Designing a minibinder against an ABM domain-containing protein

How can a small helical protein grip a surface where oily side chains, charged groups and exposed loop backbone lie side by side? Covering the nonpolar parts is generally favorable, but any polar group buried along the way gives up water and needs a new partner. This is the problem posed by our site on the ABM domain-containing protein from Ceratobasidium sp. AG-Ba.

Target sequence: MDTNLENLKGKIILHGHITAKEGQAERLQGLAKDIHDYALAGNEPGCLAHKLCRNGNDFLVFEEFASVEAVKAHRESPPFQAFLSEIEGGALSTGPPQMAFYEEV

Starting binder, 77 residues: SGFHMPEEEIAEILRRIREAVERDPGATYADVREEVEDRVMAYVREDLDKIFARNLVIELLFAFGRIAEEVRRELAQ

Computed backbone of the complex, before any changes:
């Protein structure tokens, strides 16, 4: 797997998508909301924007970070680690989270 | 520059997953997790790589699920 995150300069835009298994959407929303609230409560000064969206079992996040280091800090946050652990349990989502990174133009 | 794991190494992991399920159709991801993690983490060269390595481990978890279903279905025929 090759990645080009380090080639992006300045602010970094991320969007992510994940689908909850049938019956798991409320649990997934709670875990994702913990990530959202933690990031915007002043714990991650490099998280400039974080929009968590839901349509049924489908979840979208749109995020803006000041730097690659801010992306790293976000992914290392305690609620993010808890979220990944639940995904790894296999019962929460239909598949792995899908993510893509962009420069703002 | 960024995190890179050769396609042949990913293919080897998938082959070993299939072999594990063929030996034990009741196998779960927990039975192979440490080996999968060790193989992926061997390609981490810097701290930022850990993000992508963790994502790849999760992708392989879901691949395990698909492979396990396939093998079990084949053995039931």
């Amino acid at each position: 797997m090759d990645t080009n995150l380090e080639n992006l300069k300045g602010k970094i835009i991320l969007h992510g998508h994940i689908t909850a298994k049938e019956g798991q959407a409320e649990r997934l929303q709670g875990l994702a909301k913990d990530i959202h609230d933690y990031a915007l409560a002043g714990n991650e000064p490099g998280c400039l924007a974080h929009k968590l969206c839901r349509n049924g079992n489908d979840f979208l996040v749109f995020e803006e970070f000041a730097s690659v280091e801010a992306v790293k800090a976000h992914r290392e946050s305690p609620p993010f680690q808890a979220f990944l652990s639940e995904i790894e349990g296999g019962a929460l989502s239909t598949g792995p989270p899908q993510m893509a990174f962009y420069e703002e133009v | 520059s960024g995190f890179h794991m050769p396609e042949e190494e990913i293919a080897e992991i998938l082959r070993r997953i299939r072999e594990a399920v063929e030996r034990d159709p009741g196998a779960t991801y927990a039975d192979v997790r440490e080996e999968v993690e060790d193989r992926v983490m061997a390609y981490v060269r810097e701290d930022l790589d850990k993000i992508f390595a963790r994502n790849l481990v999760i992708e392989l978890l879901f691949a395990f699920g698909r492979i396990a279903e396939e093998v079990r279905r084949e053995l039931a025929q």

All structures here are predicted, and whether a mutation strengthens, weakens or preserves binding is judged computationally, not measured.

The binder presents mainly its third helix. Near the start of that helix, Leu48 and Phe52 meet the target's Leu5. Farther along, Ile58 and Leu61 lie against target Glu88, and Phe62 rests on target Ile87 and the loop from Ser93 to Pro96. Each trial mutates the best design so far and is compared with it.

Trial 1, F52L/L61I/F62L, ranks far lower than the starting design. No reliable complex emerges, so the new contacts cannot be read. The binder gives up the rings that covered target Thr3 and Leu5 and the loop around Gly95, and changes shape beside Glu88. Lost nonpolar coverage is a plausible cause, though no single mutation can be blamed.

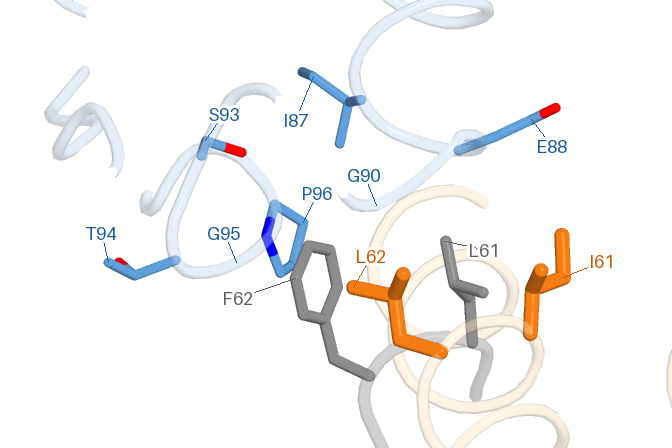
F62L and L61I near target Ile87, Glu88 and Pro96, with old side chains in gray, new ones in orange and target residues in blue. The close-ups each come from a single predicted structure, whose polar contacts are dashed; the discussion ignores those that don't recur across predictions.

Trial 2 makes E46D/N55Q/G65R, and predicted binding is improved. The shorter Asp46 no longer sits near the like charge of target Glu6. Binder Asn55 hydrogen-bonded to target Arg75, whereas the longer Gln55 reaches the backbone of Pro97 and lies against Met99. Arg65 adds a hydrogen bond to the backbone of target Glu88. Any of these may outweigh the lost salt bridge from binder Arg33 to Glu88. All three mutations are carried forward.

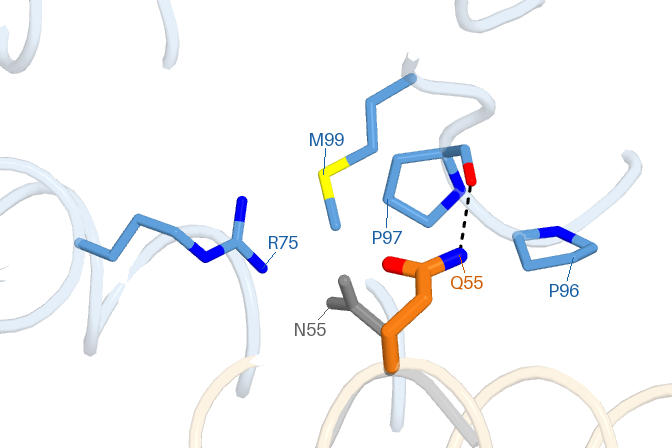
N55Q with target Arg75, Pro96, Pro97 and Met99.

In trial 3, D46S/I51T/L61Y ranks lower. Binder Ile51 lay along target Lys72 and Arg75; Thr51 hydrogen-bonds to Arg75 but leaves Lys72. Tyr61 trades target Glu88 for Gly90, binder Arg65 loses its backbone bond, and Ser46 stays clear of the target. New hydrogen bonds, it seems, need not repay what is displaced.

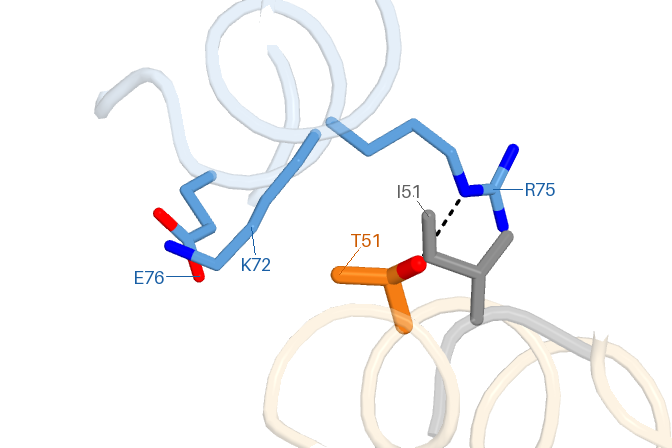
I51T with target Lys72, Arg75 and Glu76.

With S1D/L61V/F62L, trial 4, the modelled interaction gets much weaker. The binder cannot be placed with confidence. Its residue 1 had a backbone bond to target Glu6, so aspartate there might be repelled. As in trial 1, the Phe62 ring is removed and Leu61 becomes branched near the backbone, which makes this pair suspect.

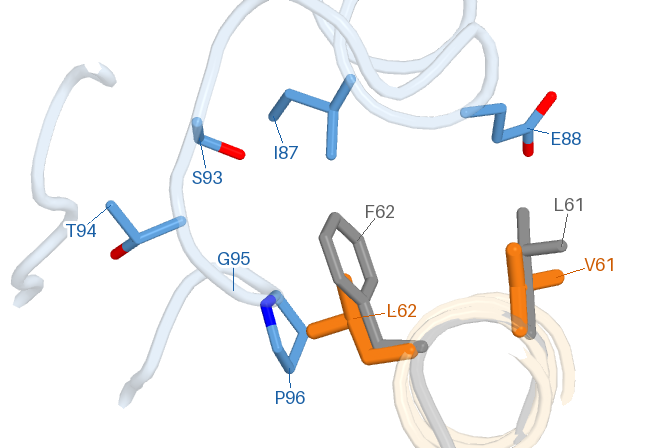
F62L and L61V laid onto the earlier design's pose, near target Ile87, Glu88 and Pro96.

Trial 5, D47Y/L61A/F62V, is strongly disfavored by the calculation. Again there is no dependable pose. Tyrosine cannot reproduce the salt bridge from binder Asp47 to target Lys72, and alanine and valine offer much less surface to target Glu88 and the neighboring loop. Either loss could matter.

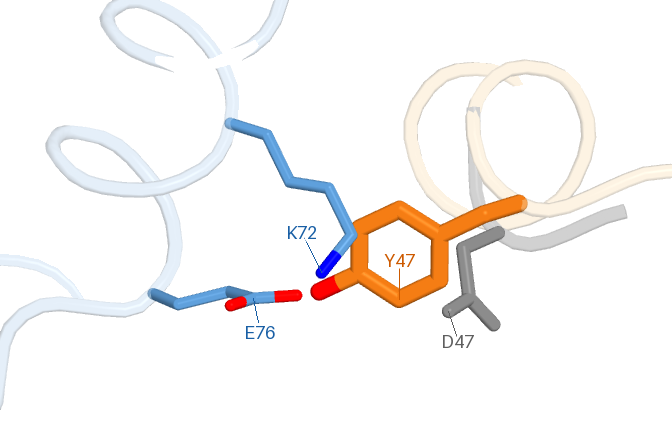
D47Y laid onto the earlier design's pose, with target Lys72 and Glu76.

Trial 6 introduces S1G/R54P/V71I and ranks higher. Binder Gly1 keeps the backbone bond to target Glu6, and Ile71 is outside the interface. Pro54 gives up arginine's salt bridge to target Glu88 and only grazes Leu84, but binder Arg33 regains its bridge to Glu88, and Tyr29 settles against the same residue. Proline usually strains a helix, so the gain is surprising; the second helix may be compensating. This becomes the best design so far.

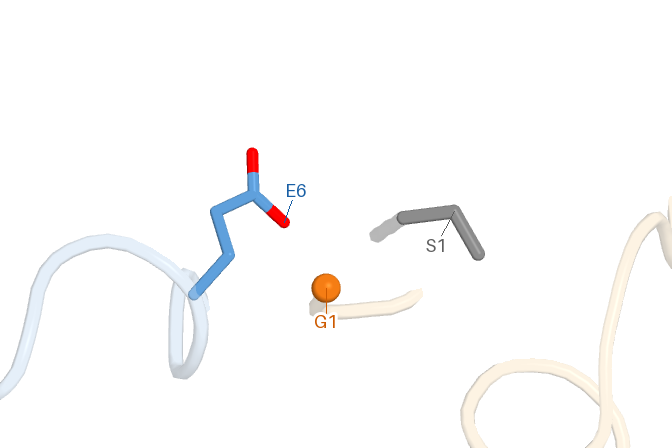
S1G beside target Glu6, with the old binder laid onto the new pose.

For G2S/R45E/E74A in trial 7, predicted binding is sharply reduced. Binder residue 2 only brushes the target's N-terminal region before and after, and residues 45 and 74 make no lasting contact. Yet the pose shifts, pulling binder Tyr29 and Arg33 off target Glu88, and Leu48 off Lys72. The mutated residues' own contacts do not explain this.

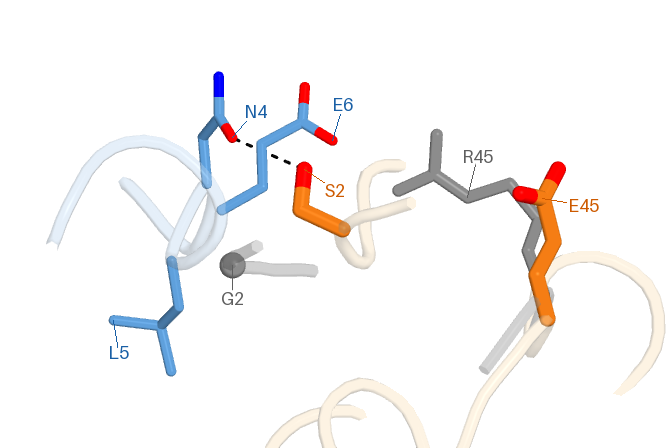
G2S and R45E with target Asn4, Leu5 and Glu6, the old binder laid onto the new pose.

Trial 8, G1D/F3Q/F52V, ranks much lower. Binder Phe52 had spanned target Thr3, Leu5, Arg75, Met99 and Phe101, and Val52 holds none of them. Asp1 loses the backbone bond to target Glu6, Gln3 loses a faint contact with Thr3, and the binder moves. Vacating that largely nonpolar patch is the likeliest cause.

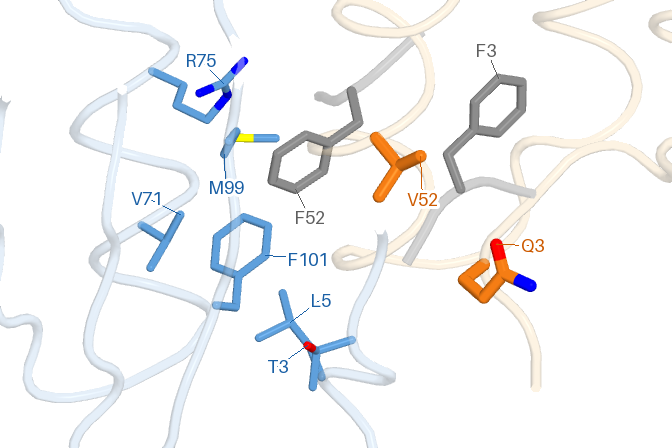
F52V and F3Q with target Thr3, Leu5, Arg75, Met99 and Phe101.

The calculation favors trial 9, H4K/Y29A/R45E. Binder Lys4 reaches target Asp2, which histidine did not, putting a positive side chain by a negative one. Ala29 surrenders tyrosine's contact with target Glu88, while binder Phe52 and Gln55 pick up Met1. A better-held target N-terminus may account for the gain. Glu45 still makes no contact, and its presence here shows that R45E can be tolerated despite trial 7. All three mutations are kept.

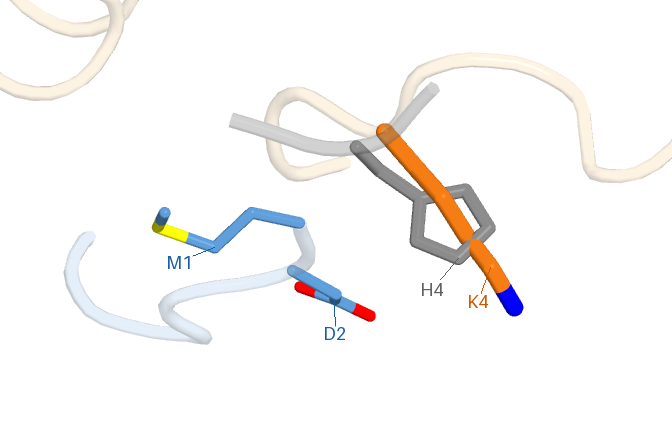
H4K with target Met1 and Asp2.

Trial 10, P6S/A27V/E37W, leaves predicted binding essentially unchanged. None of these binder positions, two in loops and one in the second helix, engages the target before or after. Even tryptophan seems to add nothing without a partner, and the mutations are not retained.

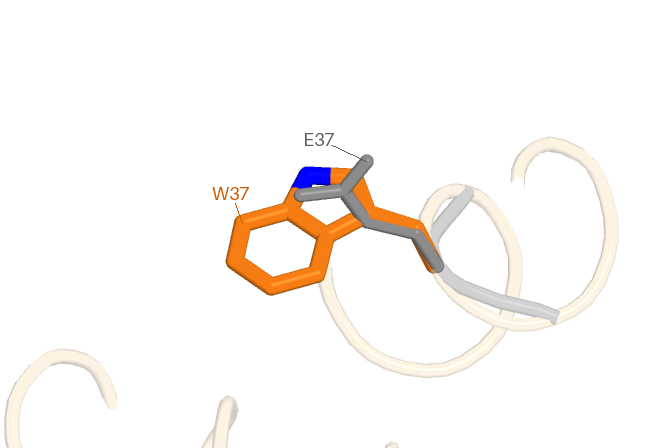
E37W, with no target residue close enough to be drawn.

In trial 11, F3G/R33Y/L61Y is heavily disfavored. The calculation finds no trustworthy arrangement of the two proteins. Binder Phe3 had only skimmed target Met1 and Thr3, but Arg33 and Leu61 both lay against Glu88. Replacing both removes a salt bridge and may crowd that glutamate with rings.

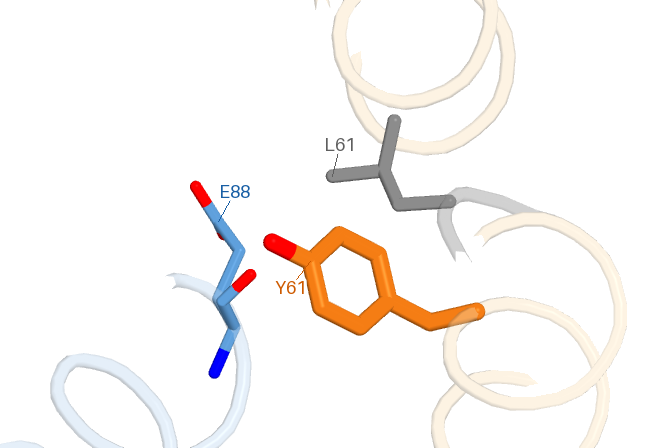
L61Y laid onto the earlier design's pose, beside target Glu88.

Trial 12 makes G2S/I17M/L56I, and the modelled interaction gets stronger. The contacts offer little explanation. Binder Ser2 loses glycine's backbone bond to target Glu6 and only brushes Asp2 and Glu6; Met17, in the first helix, is away from the target; Ile56 grazes Met1 as leucine did. Binder Asp46 even moves near the like charge of Glu6. G2S also appeared in trial 7, a warning against judging a mutation by its companions. All three are carried forward.

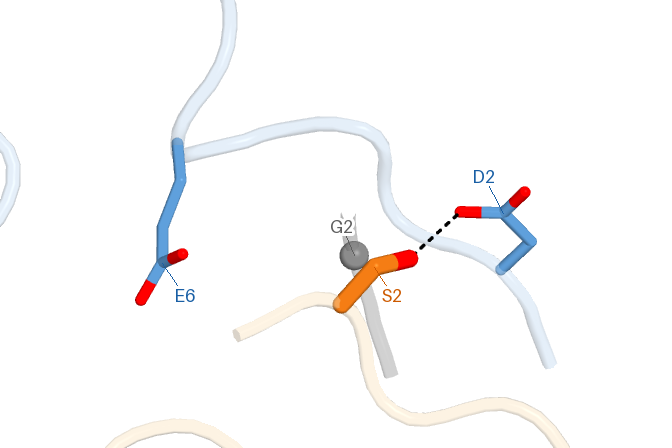
G2S with target Asp2 and Glu6.

Trial 13, F3I/D38E/Q77R, ranks about the same. Binder Ile3 drops phenylalanine's faint contacts with target Met1 and Asp2, Lys4 no longer lies against Asp2, and positions 38 and 77 remain outside the interface. The ring at position 3 thus appears dispensable. The best design so far stands.

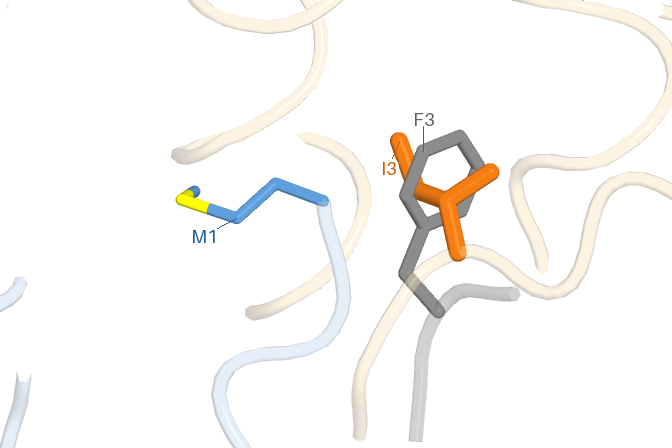
F3I near target Met1.

With G1N/K4Q/F52Y in trial 14, predicted binding is greatly reduced. Binder Asn1 preserves the backbone bond to target Glu6, but neutral Gln4 loses lysine's salt bridge to Asp2. Tyr52 hydrogen-bonds to the backbone of target Thr3 and Leu5 while losing Arg75 and Phe101. Its hydroxyl may draw the ring out of place, though the lost charge pair could matter as much.

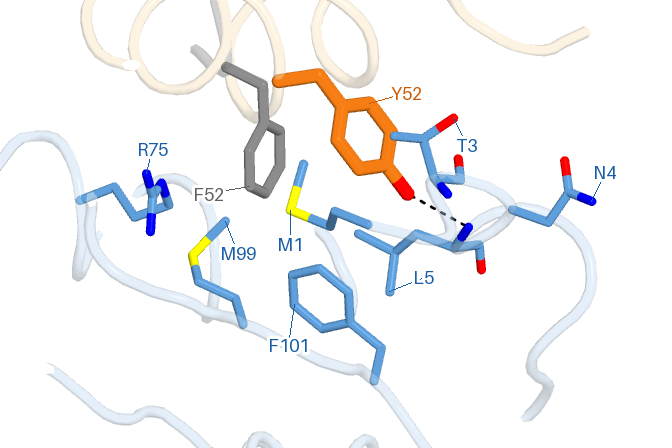
F52Y with target Met1, Thr3, Leu5, Arg75 and Phe101.

Trial 15, F3V/D47W/I58F, ranks far lower. No credible complex is obtained. Tryptophan removes the charge with which binder Asp47 paired with target Lys72, and phenylalanine may be too bulky where Ile58 fitted among Leu84, Glu88 and Pro96. Since isoleucine was tolerated at position 3, the similar valine is a less likely cause.

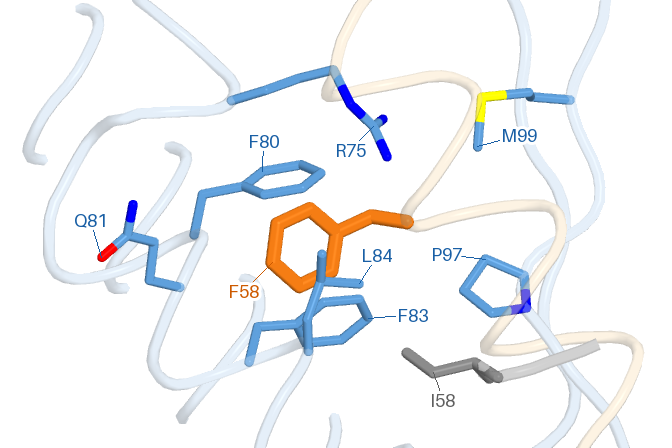
I58F laid onto the earlier design's pose, near target Phe80, Leu84 and Pro97.

The calculation strongly disfavors trial 16, S2N/F3R/R33F. Binder Asn2 and Arg3 lose marginal contacts with the target's N-terminal region. Phe33 loses both arginine's salt bridge and its close fit against target Glu88, and binder Phe62 slips off Ile87 and Gly90. Together with trial 11, this suggests that a ring is a poor substitute for Arg33.

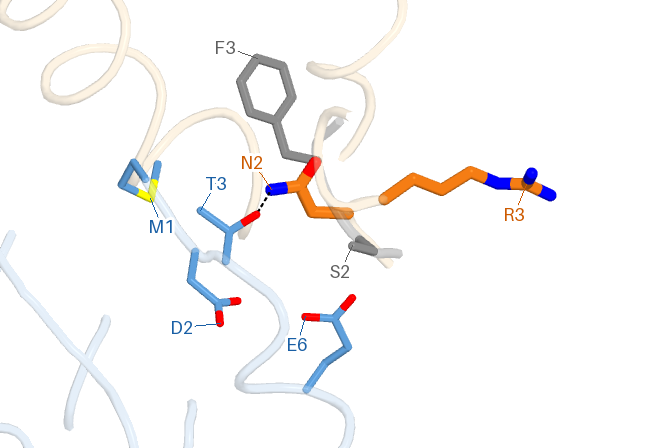
S2N and F3R with target Met1, Asp2, Thr3 and Glu6.

Trial 17 introduces L48R/F52R/E59K, and the modelled interaction gets far weaker. Binder Arg48 keeps leucine's contacts with target Leu5, Glu6 and Val68 and adds backbone hydrogen bonds. Lys59 stays on target Pro96 and pairs with Asp2, which binder Lys4 abandons. Arg52, however, leaves the whole patch that phenylalanine covered and merely grazes target Asn4. The new polar contacts apparently cannot replace that coverage.

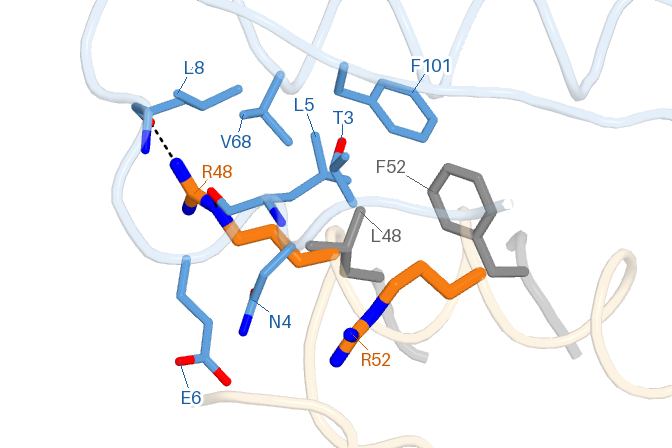
L48R and F52R with target Asn4, Leu5, Glu6, Val68 and Phe101.

Trial 18, F3Y/I58V/L61Y, ranks much lower. Binder Val58 and Tyr61 keep their predecessors' partners, and Tyr3 still skims target Met1. Elsewhere, binder Arg33 fits less closely against target Glu88, binder Glu37 approaches that like charge, and Leu48 leaves Glu6. These changes only partly explain so large a drop, but every variant with Tyr61 has ranked lower, hinting at a poor fit.

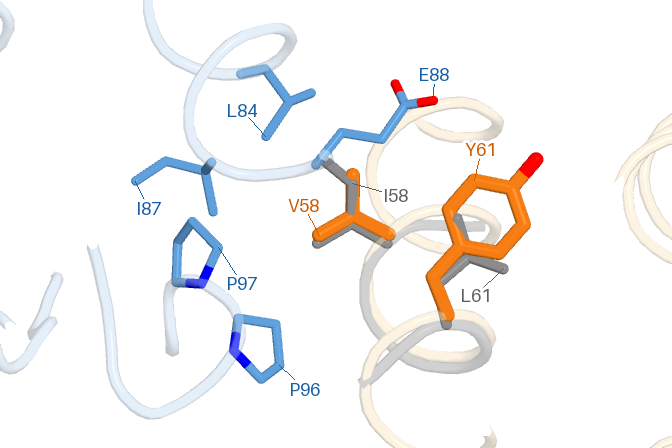
I58V and L61Y with target Leu84, Ile87, Glu88 and Pro96.

In trial 19, F62Y/R65L/L75R, predicted binding is reduced by a wide margin. Binder Tyr62 keeps the loop contacts and adds a hydrogen bond to the backbone of target Ile87. Leu65 cannot make arginine's bonds to the backbone of target Glu88 and Gly89, and binder Lys4 loses its bridge to Asp2. Position 75 of the binder stays outside the interface. Losing Arg65 is a reasonable explanation, although it is not isolated.

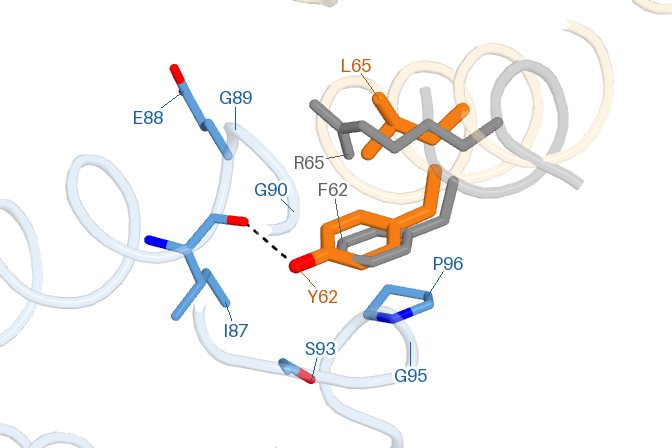
F62Y and R65L with target Ile87, Glu88, Gly89, Gly90 and Pro96.

The best design overall comes from trial 12 and accumulates the mutations of trials 2, 6, 9 and 12. It ranks far higher than the start, with a confidently modelled interface.

Final binder: GSFKMPEEEIAEILRRMREAVERDPGATAADVREEVEDRVMAYVEDDLDKIFAPQIVIELLFAFRRIAEEIRRELAQ

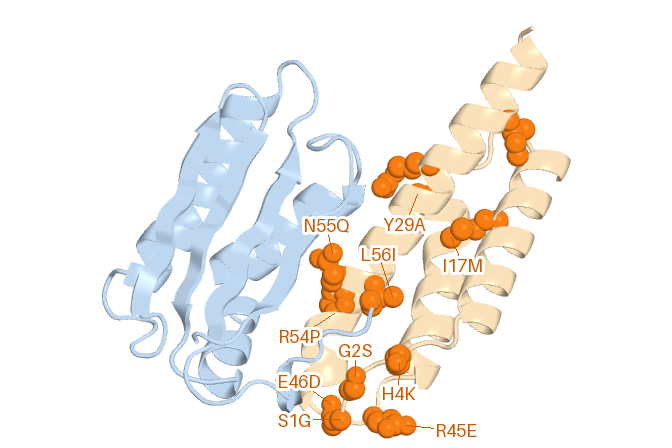
The final complex, with the target in pale blue, the binder in pale orange and side chains that differ from the start as orange spheres.

What does this target want? The predictions favor a helix anchored by two phenylalanines: binder Phe52 on target Met1, Thr3, Leu5, Arg75 and Phe101, and binder Phe62 on Ile87 and the loop from Gly90 to Pro96. Medium aliphatic side chains complete the face, with binder Leu48 at target Leu5 and Val68, Ile51 along Lys72 and Arg75, and Ile58 and Leu61 around Glu88.

Around this core, the favored designs give polar groups specific partners. Binder Gln55 and Arg65 reach exposed target backbone at Pro97 and at Glu88 and Gly89, while binder Lys4, Arg33 and Asp47 pair with target Asp2, Glu88 and Lys72, respectively.

Because mutations always came in groups, these preferences remain inferences. The predictions argue against shrinking either phenylalanine or making it more polar, against rings at binder positions 33, 47, 58 and 61, against smaller side chains at 58 and 61, and against trading established nonpolar contact for extra hydrogen bonds.